The target is guanylate kinase from the Terrabacteria group.

Target sequence: MTQAQLTVLAGPTAVGKGTVVAALLKRYPHLRVSVSATTRNPRPGELDGVHYYFVSPSEFDSMIERGEMLEWALVHGKNKYGTPRGPVDTALAAGEPVLLEIDLAGARQVRANRPDAQFIFLAPPSWEELERRLVGRGTEGPEERERRLATARVEVEAASEFDHVVINDDVDRAVSELAGLIGLE

Starting binder sequence: ISELYQFAMKSFDEVMDKAEDYKENGGDLSEEELEEMLDELRERFGEIGNYEMFDVLRQEVRDVFYN

Backbone model:
């Protein structure tokens, strides 16, 4: 029985990862994107198992200890967020490709926990184009601009850690390349 | 209830979490950064054809940030 592909997609801030993922989901509505777990309380209208798996802090910590998190982070020093292994493995065993759209730190954790996953880095066409996107309207102070640019340089340098690099030079082209790597039709 | 709709709602949650952290802890979220995040959020709701929902959610985020 052939197991479907787990794919991790990461990329630097402002590369357009959100736009590419949205376009991918529009073209391939069967693609599964994982549902995260969180220790945060649900907001009115949020549904367990749909928006997040809402778990207590102690249950989250137990899941970590049992190896049930592919990746996790403490966000803003307050709440934990992570990707539960169980629902991902269930979808893959059912023949459904799964996409983890996560940051670089999460991708590194998944590599340690699921080295058989496919790791894809979404890269800008050039540093100049990423820099232009990060500067925005030019209203930020020079120190904030430099911090954002320095962070982005470090993130772009991480591309060598990934199995594939997909250039976001054109959203439709990048989506087509991603679909091929993920195994979508 | 599509994956695209769920992705848009996840994107809203990330913006709201940041706004709530600013309100509760004085986090390092500027007005410029908030508007950048809201611009991206608008794109997500454009992709599902629901700018009316974006307008509602944008106001909720701004209410948290400014109040």

Every complex described here is modeled, and every binding outcome is a prediction drawn from those models, not a measurement.

Round 1 mutates the binder from R to S at position 44, in helix 2, where the arginine lies against target G18 and hydrogen-bonds to target T19. The variant is a poorer predicted binder, and the starting design remains the incumbent. The model cannot place it reliably on the target. Serine may simply be too short to cover the surface around G18.

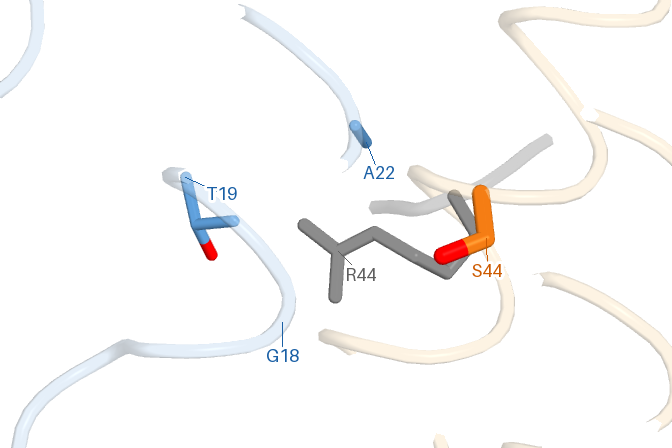
R to S at position 44, with the old side chain in gray, the new one in orange and target G18, T19 and A22 in blue. Dashes in these pictures mark polar contacts in a single prediction; some don't hold up in repeat predictions, and the text doesn't count them.

Round 2 combines E to D at position 36, R to K at position 44 and V to I at position 64. Binder E36, in helix 2, forms a salt bridge with target R148, R44 meets target G18 and T19, and V64, in helix 3, has no stable contact. The combination is predicted to be deleterious and is dropped. No dependable binding arrangement emerges. Both helix 2 mutations preserve charge, so reach or shape may matter, but no single mutation can be blamed.

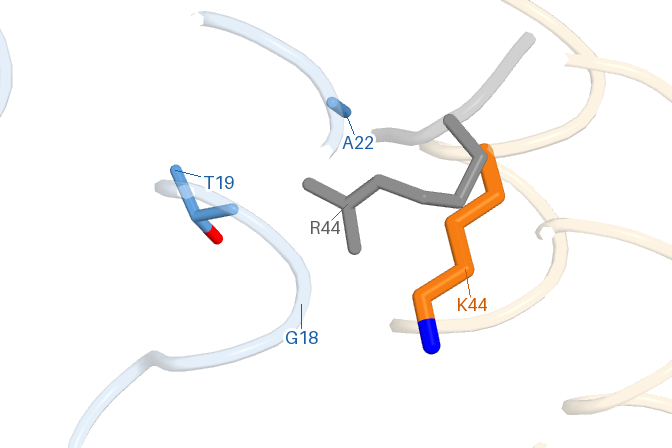
R to K at position 44, beside target G18, T19 and A22.

Round 3 tries Q to I at position 6, in helix 1, where the glutamine only grazes target V50. This design is more likely to bind, by the model, and becomes the incumbent. I6 now rests against V50, probably because a branched hydrocarbon suits a valine neighbor better than a polar amide does.

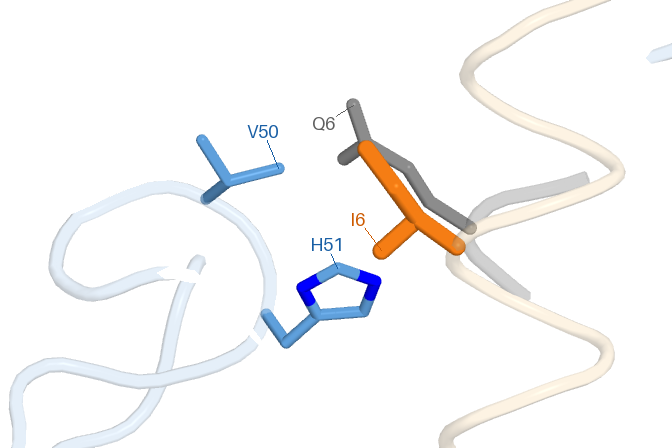
Q to I at position 6, with target V50 and H51.

Round 4 pairs E to L at position 47 with Q to E at position 59. Binder E47, in helix 2, brushes target A22, while Q59, in helix 3, makes no lasting contact. The result is a much poorer predicted binder, so the incumbent stays. With no trustworthy placement of the variant, contacts cannot explain the loss or assign it to either mutation.

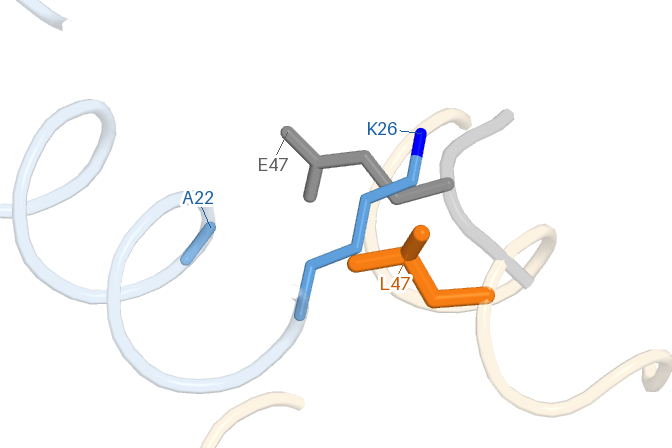
E to L at position 47, near target A22 and K26.

Round 5 introduces K to H at position 18, E to Q at position 32 and R to L at position 44. In helix 1, K18 skims target H76; in helix 2, E32 lies against target T139 and R44 hydrogen-bonds to target T19. The set is predicted to be neutral and is not kept. Binder H18 sits against H76, Q32 touches target R137 and hydrogen-bonds to T139, and L44 leans on target A22. Elsewhere, binder F7 reaches target E101 and binder M9 leaves target H51. Gains and losses may cancel, but in this combination arginine at 44 is dispensable.

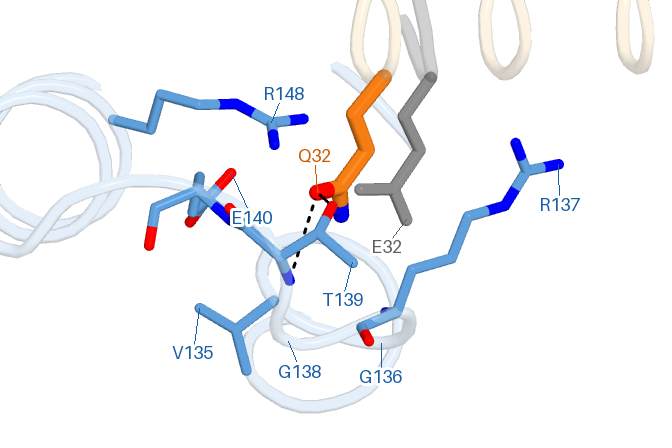
E to Q at position 32, with target V135 through E140 and R148.

Round 6 changes helix 1 with E to R at position 3, F to Y at position 7 and D to S at position 13. E3 lightly touches target L25, P29, L31 and V33, and F7 nestles against target G18, V21, A22 and L25. D13 forms salt bridges with target R40 and R43 and hydrogen bonds with target Y52 and Y81, but sits near the similarly charged target E46. Together the mutations give a better predicted binder, and all three are carried forward.

R3 lies against target H30, though close to the positive target R32. Y7 keeps the ring's contacts and adds packing and a hydrogen bond to target E101. S13 gives up the salt bridges, stays against Y52 and hydrogen-bonds to E46. The added tyrosine hydroxyl and the relief of repulsion at E46 are both plausible contributors, though neither is tested alone.

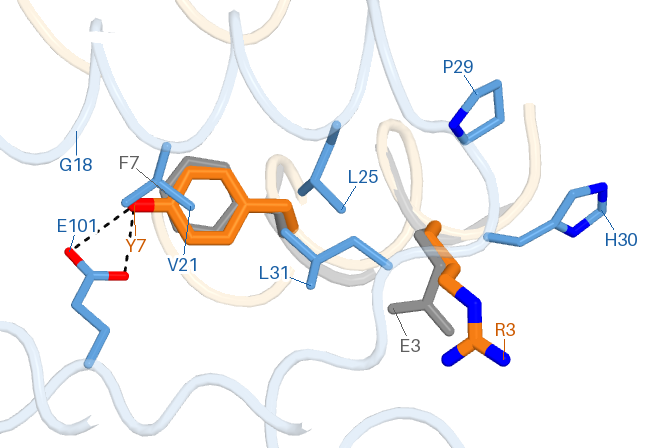
F to Y at position 7 and E to R at position 3, among target G18, V21, L25, P29, H30, L31 and E101.

Round 7 makes the mutation D to W at position 28, a loop residue that forms a salt bridge with target R147. Predicted binding is essentially unchanged, and the incumbent stands. W28 rests on target E144 instead, so the new packing may offset the lost charge pair.

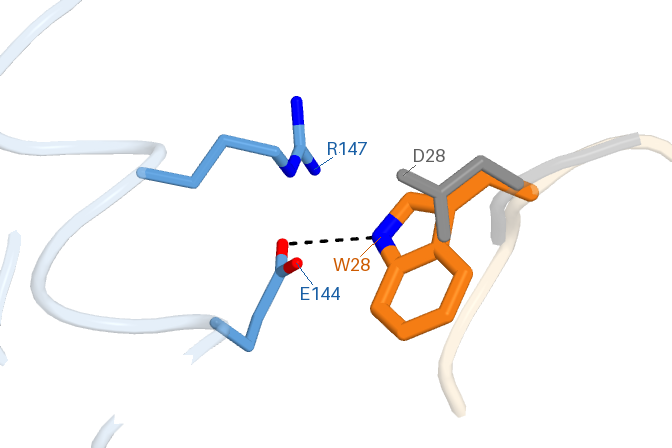
D to W at position 28, with target E144 and R147.

Round 8 tests V to S at position 56, a helix 3 site with no persistent target contact. The mutation is predicted to be neutral and is set aside. Serine finds no partner on the target either, as expected for a position away from the interface.

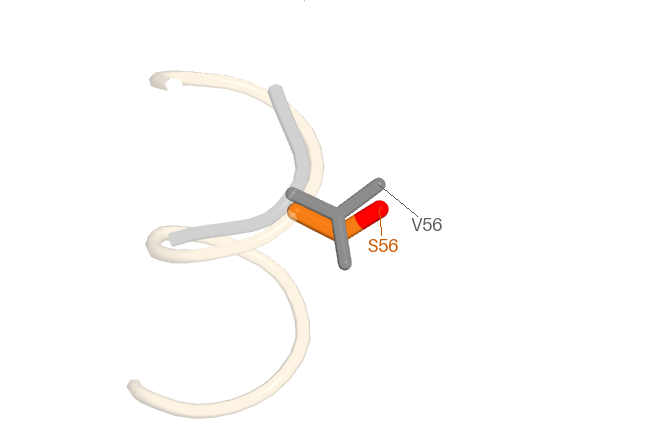
V to S at position 56, with no target residue near enough to draw.

Round 9 combines E to M at position 36 and E to L at position 47. Binder E36 touches target R137 and forms a salt bridge with target R148, while E47 only just reaches target T19 and A22. The pair is predicted to be beneficial and enters the incumbent.

M36 makes glancing contact with target A14, R133, L134 and R148. L47 settles against target A22, A23 and K26, with a backbone hydrogen bond to K26. Meanwhile, binder S13 loses its packing on target Y52, and binder R44 its hydrogen bond to T19. Leucine plausibly suits the alanine surface better than glutamate. However, the same mutation was part of the large loss in round 4, so its partner or the background evidently matters, and it cannot take the credit alone.

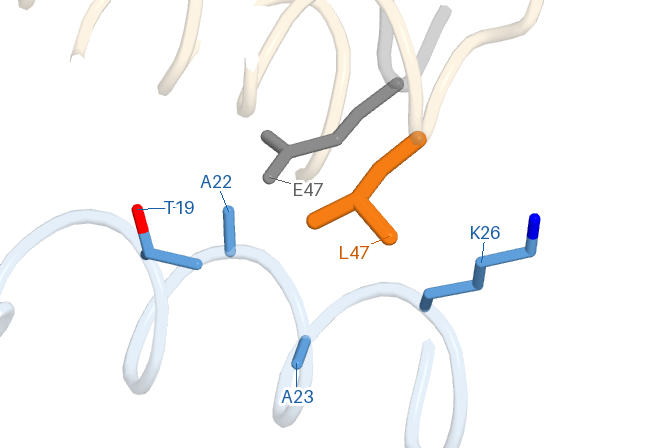
E to L at position 47, alongside target T19, A22, A23 and K26.

Round 10 tries R to M at position 44, where the arginine now lies against target G18 and A22 without its hydrogen bond. By the model the variant is more likely to bind, and it takes over as incumbent. M44 keeps both contacts. Binder M36 now rests on target A14, and binder E40 touches G18 and hydrogen-bonds to its backbone, while L47 loses its packing on target K26. Methionine probably supplies nonpolar reach without a charge, which fits the loss with short serine and the neutral combination containing leucine.

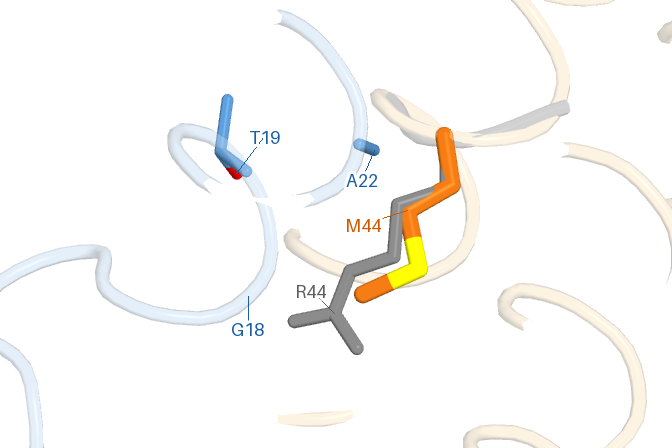
R to M at position 44, facing target G18, T19 and A22.

Round 11 introduces L to I at position 4, in helix 1, where leucine contacts target A22, L25 and K26. The variant is about as likely to bind, by the model, and L4 is retained. I4 meets the same residues, and binder L47 regains its packing on K26. The two isomers seem to cover this patch similarly.

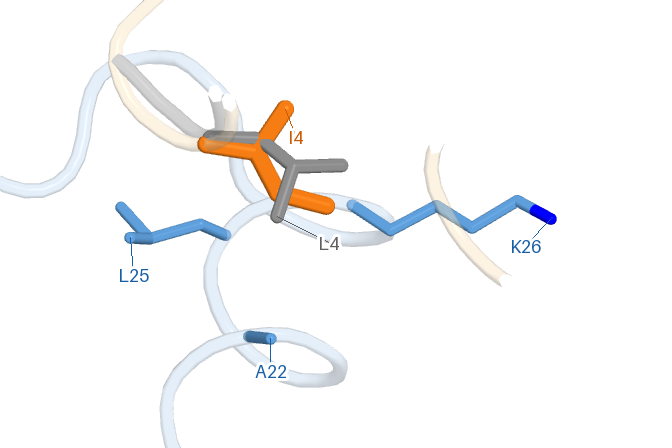
L to I at position 4, with target A22, L25 and K26.

Round 12 mutates I to P at position 1, the binder's N-terminus, which has no regular contact with the target. The predicted effect is neutral, leaving the incumbent in place. Proline also stays clear of the target, which probably explains the indifference.

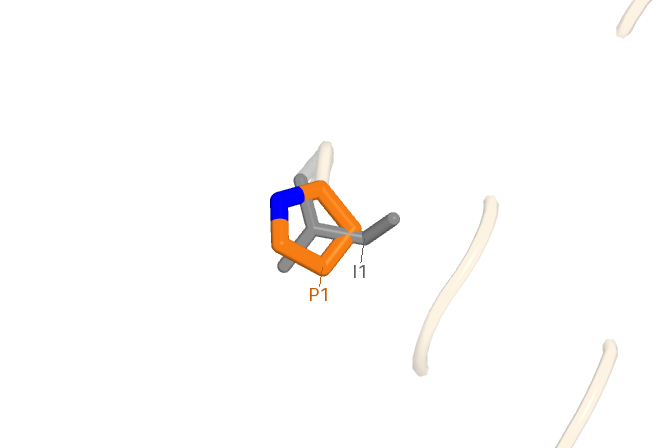
I to P at position 1, with no target residue within drawing range.

Round 13 tests E to S at position 32. The glutamate lies against target T139 and E140, hydrogen-bonding to both backbones and to the T139 side chain, although its charge is close to that of E140. The variant is neither a better nor a poorer predicted binder and is not adopted. S32 hydrogen-bonds to target R148 instead. That bond and the reduced repulsion may make up for the lost contacts.

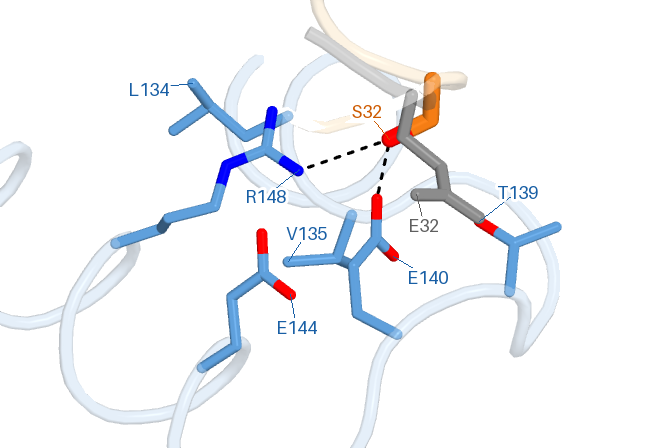
E to S at position 32, near target L134, V135, T139, E140, E144 and R148.

Round 14 joins E to S at position 32 with G to N at position 49. Binder E32 engages target T139 and E140, while the loop residue G49 has no consistent partner on the target. Predicted binding holds level, and neither mutation is kept. Here S32 touches target V135 and R137 and hydrogen-bonds to E140, while N49 stays out of the interface. Binder D28 gains a salt bridge with target R148, and binder S30 touches and hydrogen-bonds to E140. This region appears to allow several comparable arrangements.

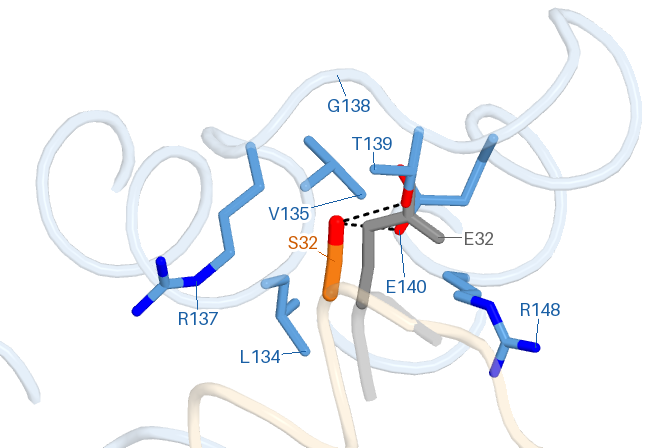
E to S at position 32, with target L134, V135, R137 through E140, and R148.

Round 15 pairs K to R at position 10 with E to S at position 32. K10, in helix 1, rests on target Y52, and E32 holds target T139 and E140. The pair is predicted to be neutral, so the incumbent is unchanged. R10 lies against target H51 and Y52 and hydrogen-bonds to the backbone of target S34. S32 touches target R137 and hydrogen-bonds to target R148; R137 also gains packing from binder E35 and a salt bridge from binder D39. The added contacts bring no clear advantage, perhaps because they only replace what E32 provided.

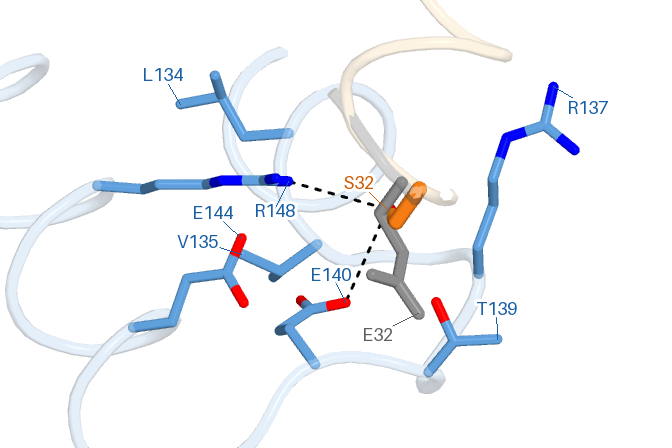
E to S at position 32, among target L134, V135, R137, T139, E140, E144 and R148.

Round 16 makes R to K at position 3, L to Y at position 4 and S to N at position 30. R3 touches target H30 and hydrogen-bonds to the backbones of target H30 and L31. L4 covers target A22, L25 and K26, and the loop residue S30 grazes target E144 and R148. The model finds this design far less likely to bind, and it is discarded.

K3 keeps the backbone bonds but leans on L25 instead of H30, Y4 loses A22, and N30 has no stable contact. Binder E40 gains a hydrogen bond to the backbone of target K17. Tyrosine may be too bulky for the leucine's site, though the three effects cannot be separated.

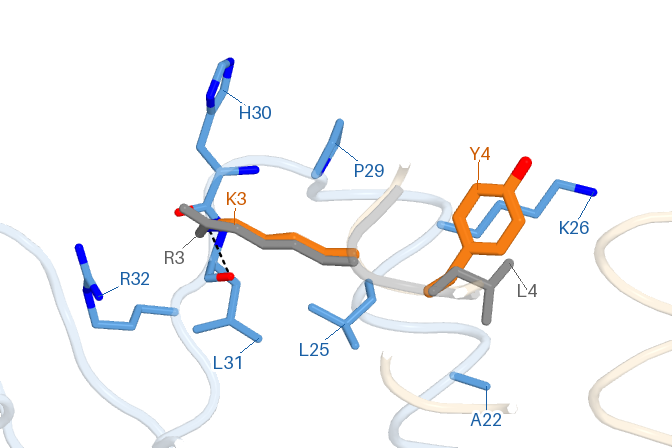
R to K at position 3 and L to Y at position 4, with target A22, L25, K26 and P29 through R32.

Round 17 combines L to I at position 4 with K to D at position 18. Binder L4 sits on target A22, L25 and K26, and K18 brushes target H76. These mutations are predicted to be deleterious and are not carried forward. I4 keeps L25 and K26 but loses A22, D18 hydrogen-bonds to H76, and binder L47 regains its packing on K26. Binder R3 moves away from target H30 and R32 and bonds to the backbone of target P29. Since isoleucine alone was neutral, the likely cause is D18 or its combination with I4.

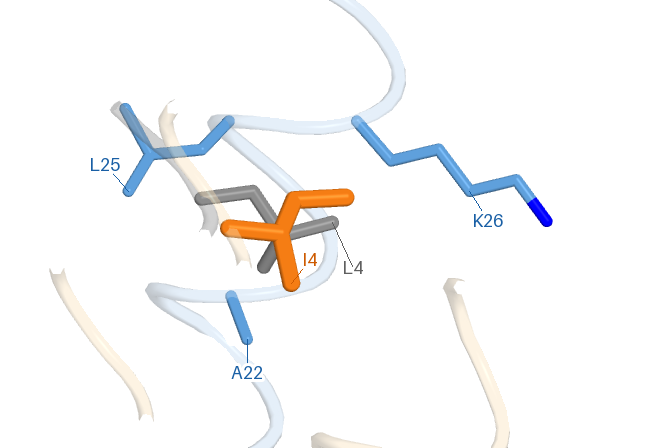
L to I at position 4, beside target A22, L25 and K26.

The best design overall is the incumbent from round 10, a far better predicted binder than the start, with a confidently modeled interface. It carries R3, I6, Y7, S13, M36, M44 and L47.

Final binder sequence: ISRLYIYAMKSFSEVMDKAEDYKENGGDLSEEELEMMLDELREMFGLIGNYEMFDVLRQEVRDVFYN

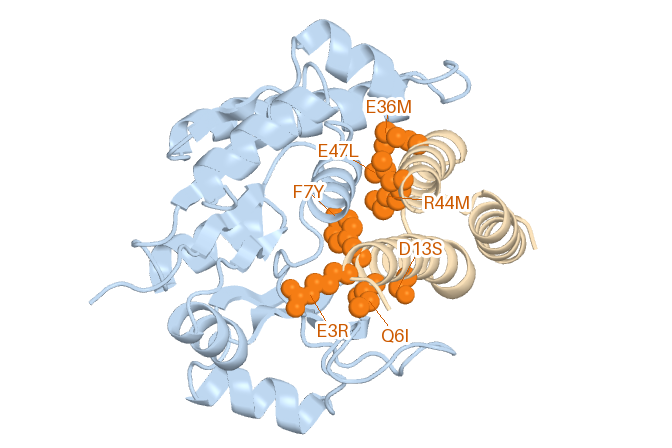
The whole final complex, with the target in pale blue, the binder in pale orange and side chains that differ from the start as orange spheres.

The predictions favor largely nonpolar coverage of the target helix from G18 to K26, supplied by binder L4, Y7, M44 and L47, along with a branched hydrophobic residue at position 6 against target V50 and H51. Only I6 and M44 are shown to be beneficial individually. R3, Y7 and S13 are favored as a group, offering hydrogen bonds to the target's H30 and L31 backbone, E101 and E46, respectively. M36, against target A14, is favored together with L47.

Acidic binder residues that were never varied complete the modeled interface: D17, E20 and E24 pair with target R40, R43 and K78, D21 bonds to target H76, and E40 and E43 bond around target G18 and T19. Binder positions 1, 28, 32, 49 and 56 tolerate the substitutions tried, and extra contacts near target R137 bring no clear predicted gain by themselves.

The predictions argue against serine at binder position 44. They also disfavor four combinations: D36 with K44 and I64, L47 with E59, K3 with Y4 and N30, and I4 with D18.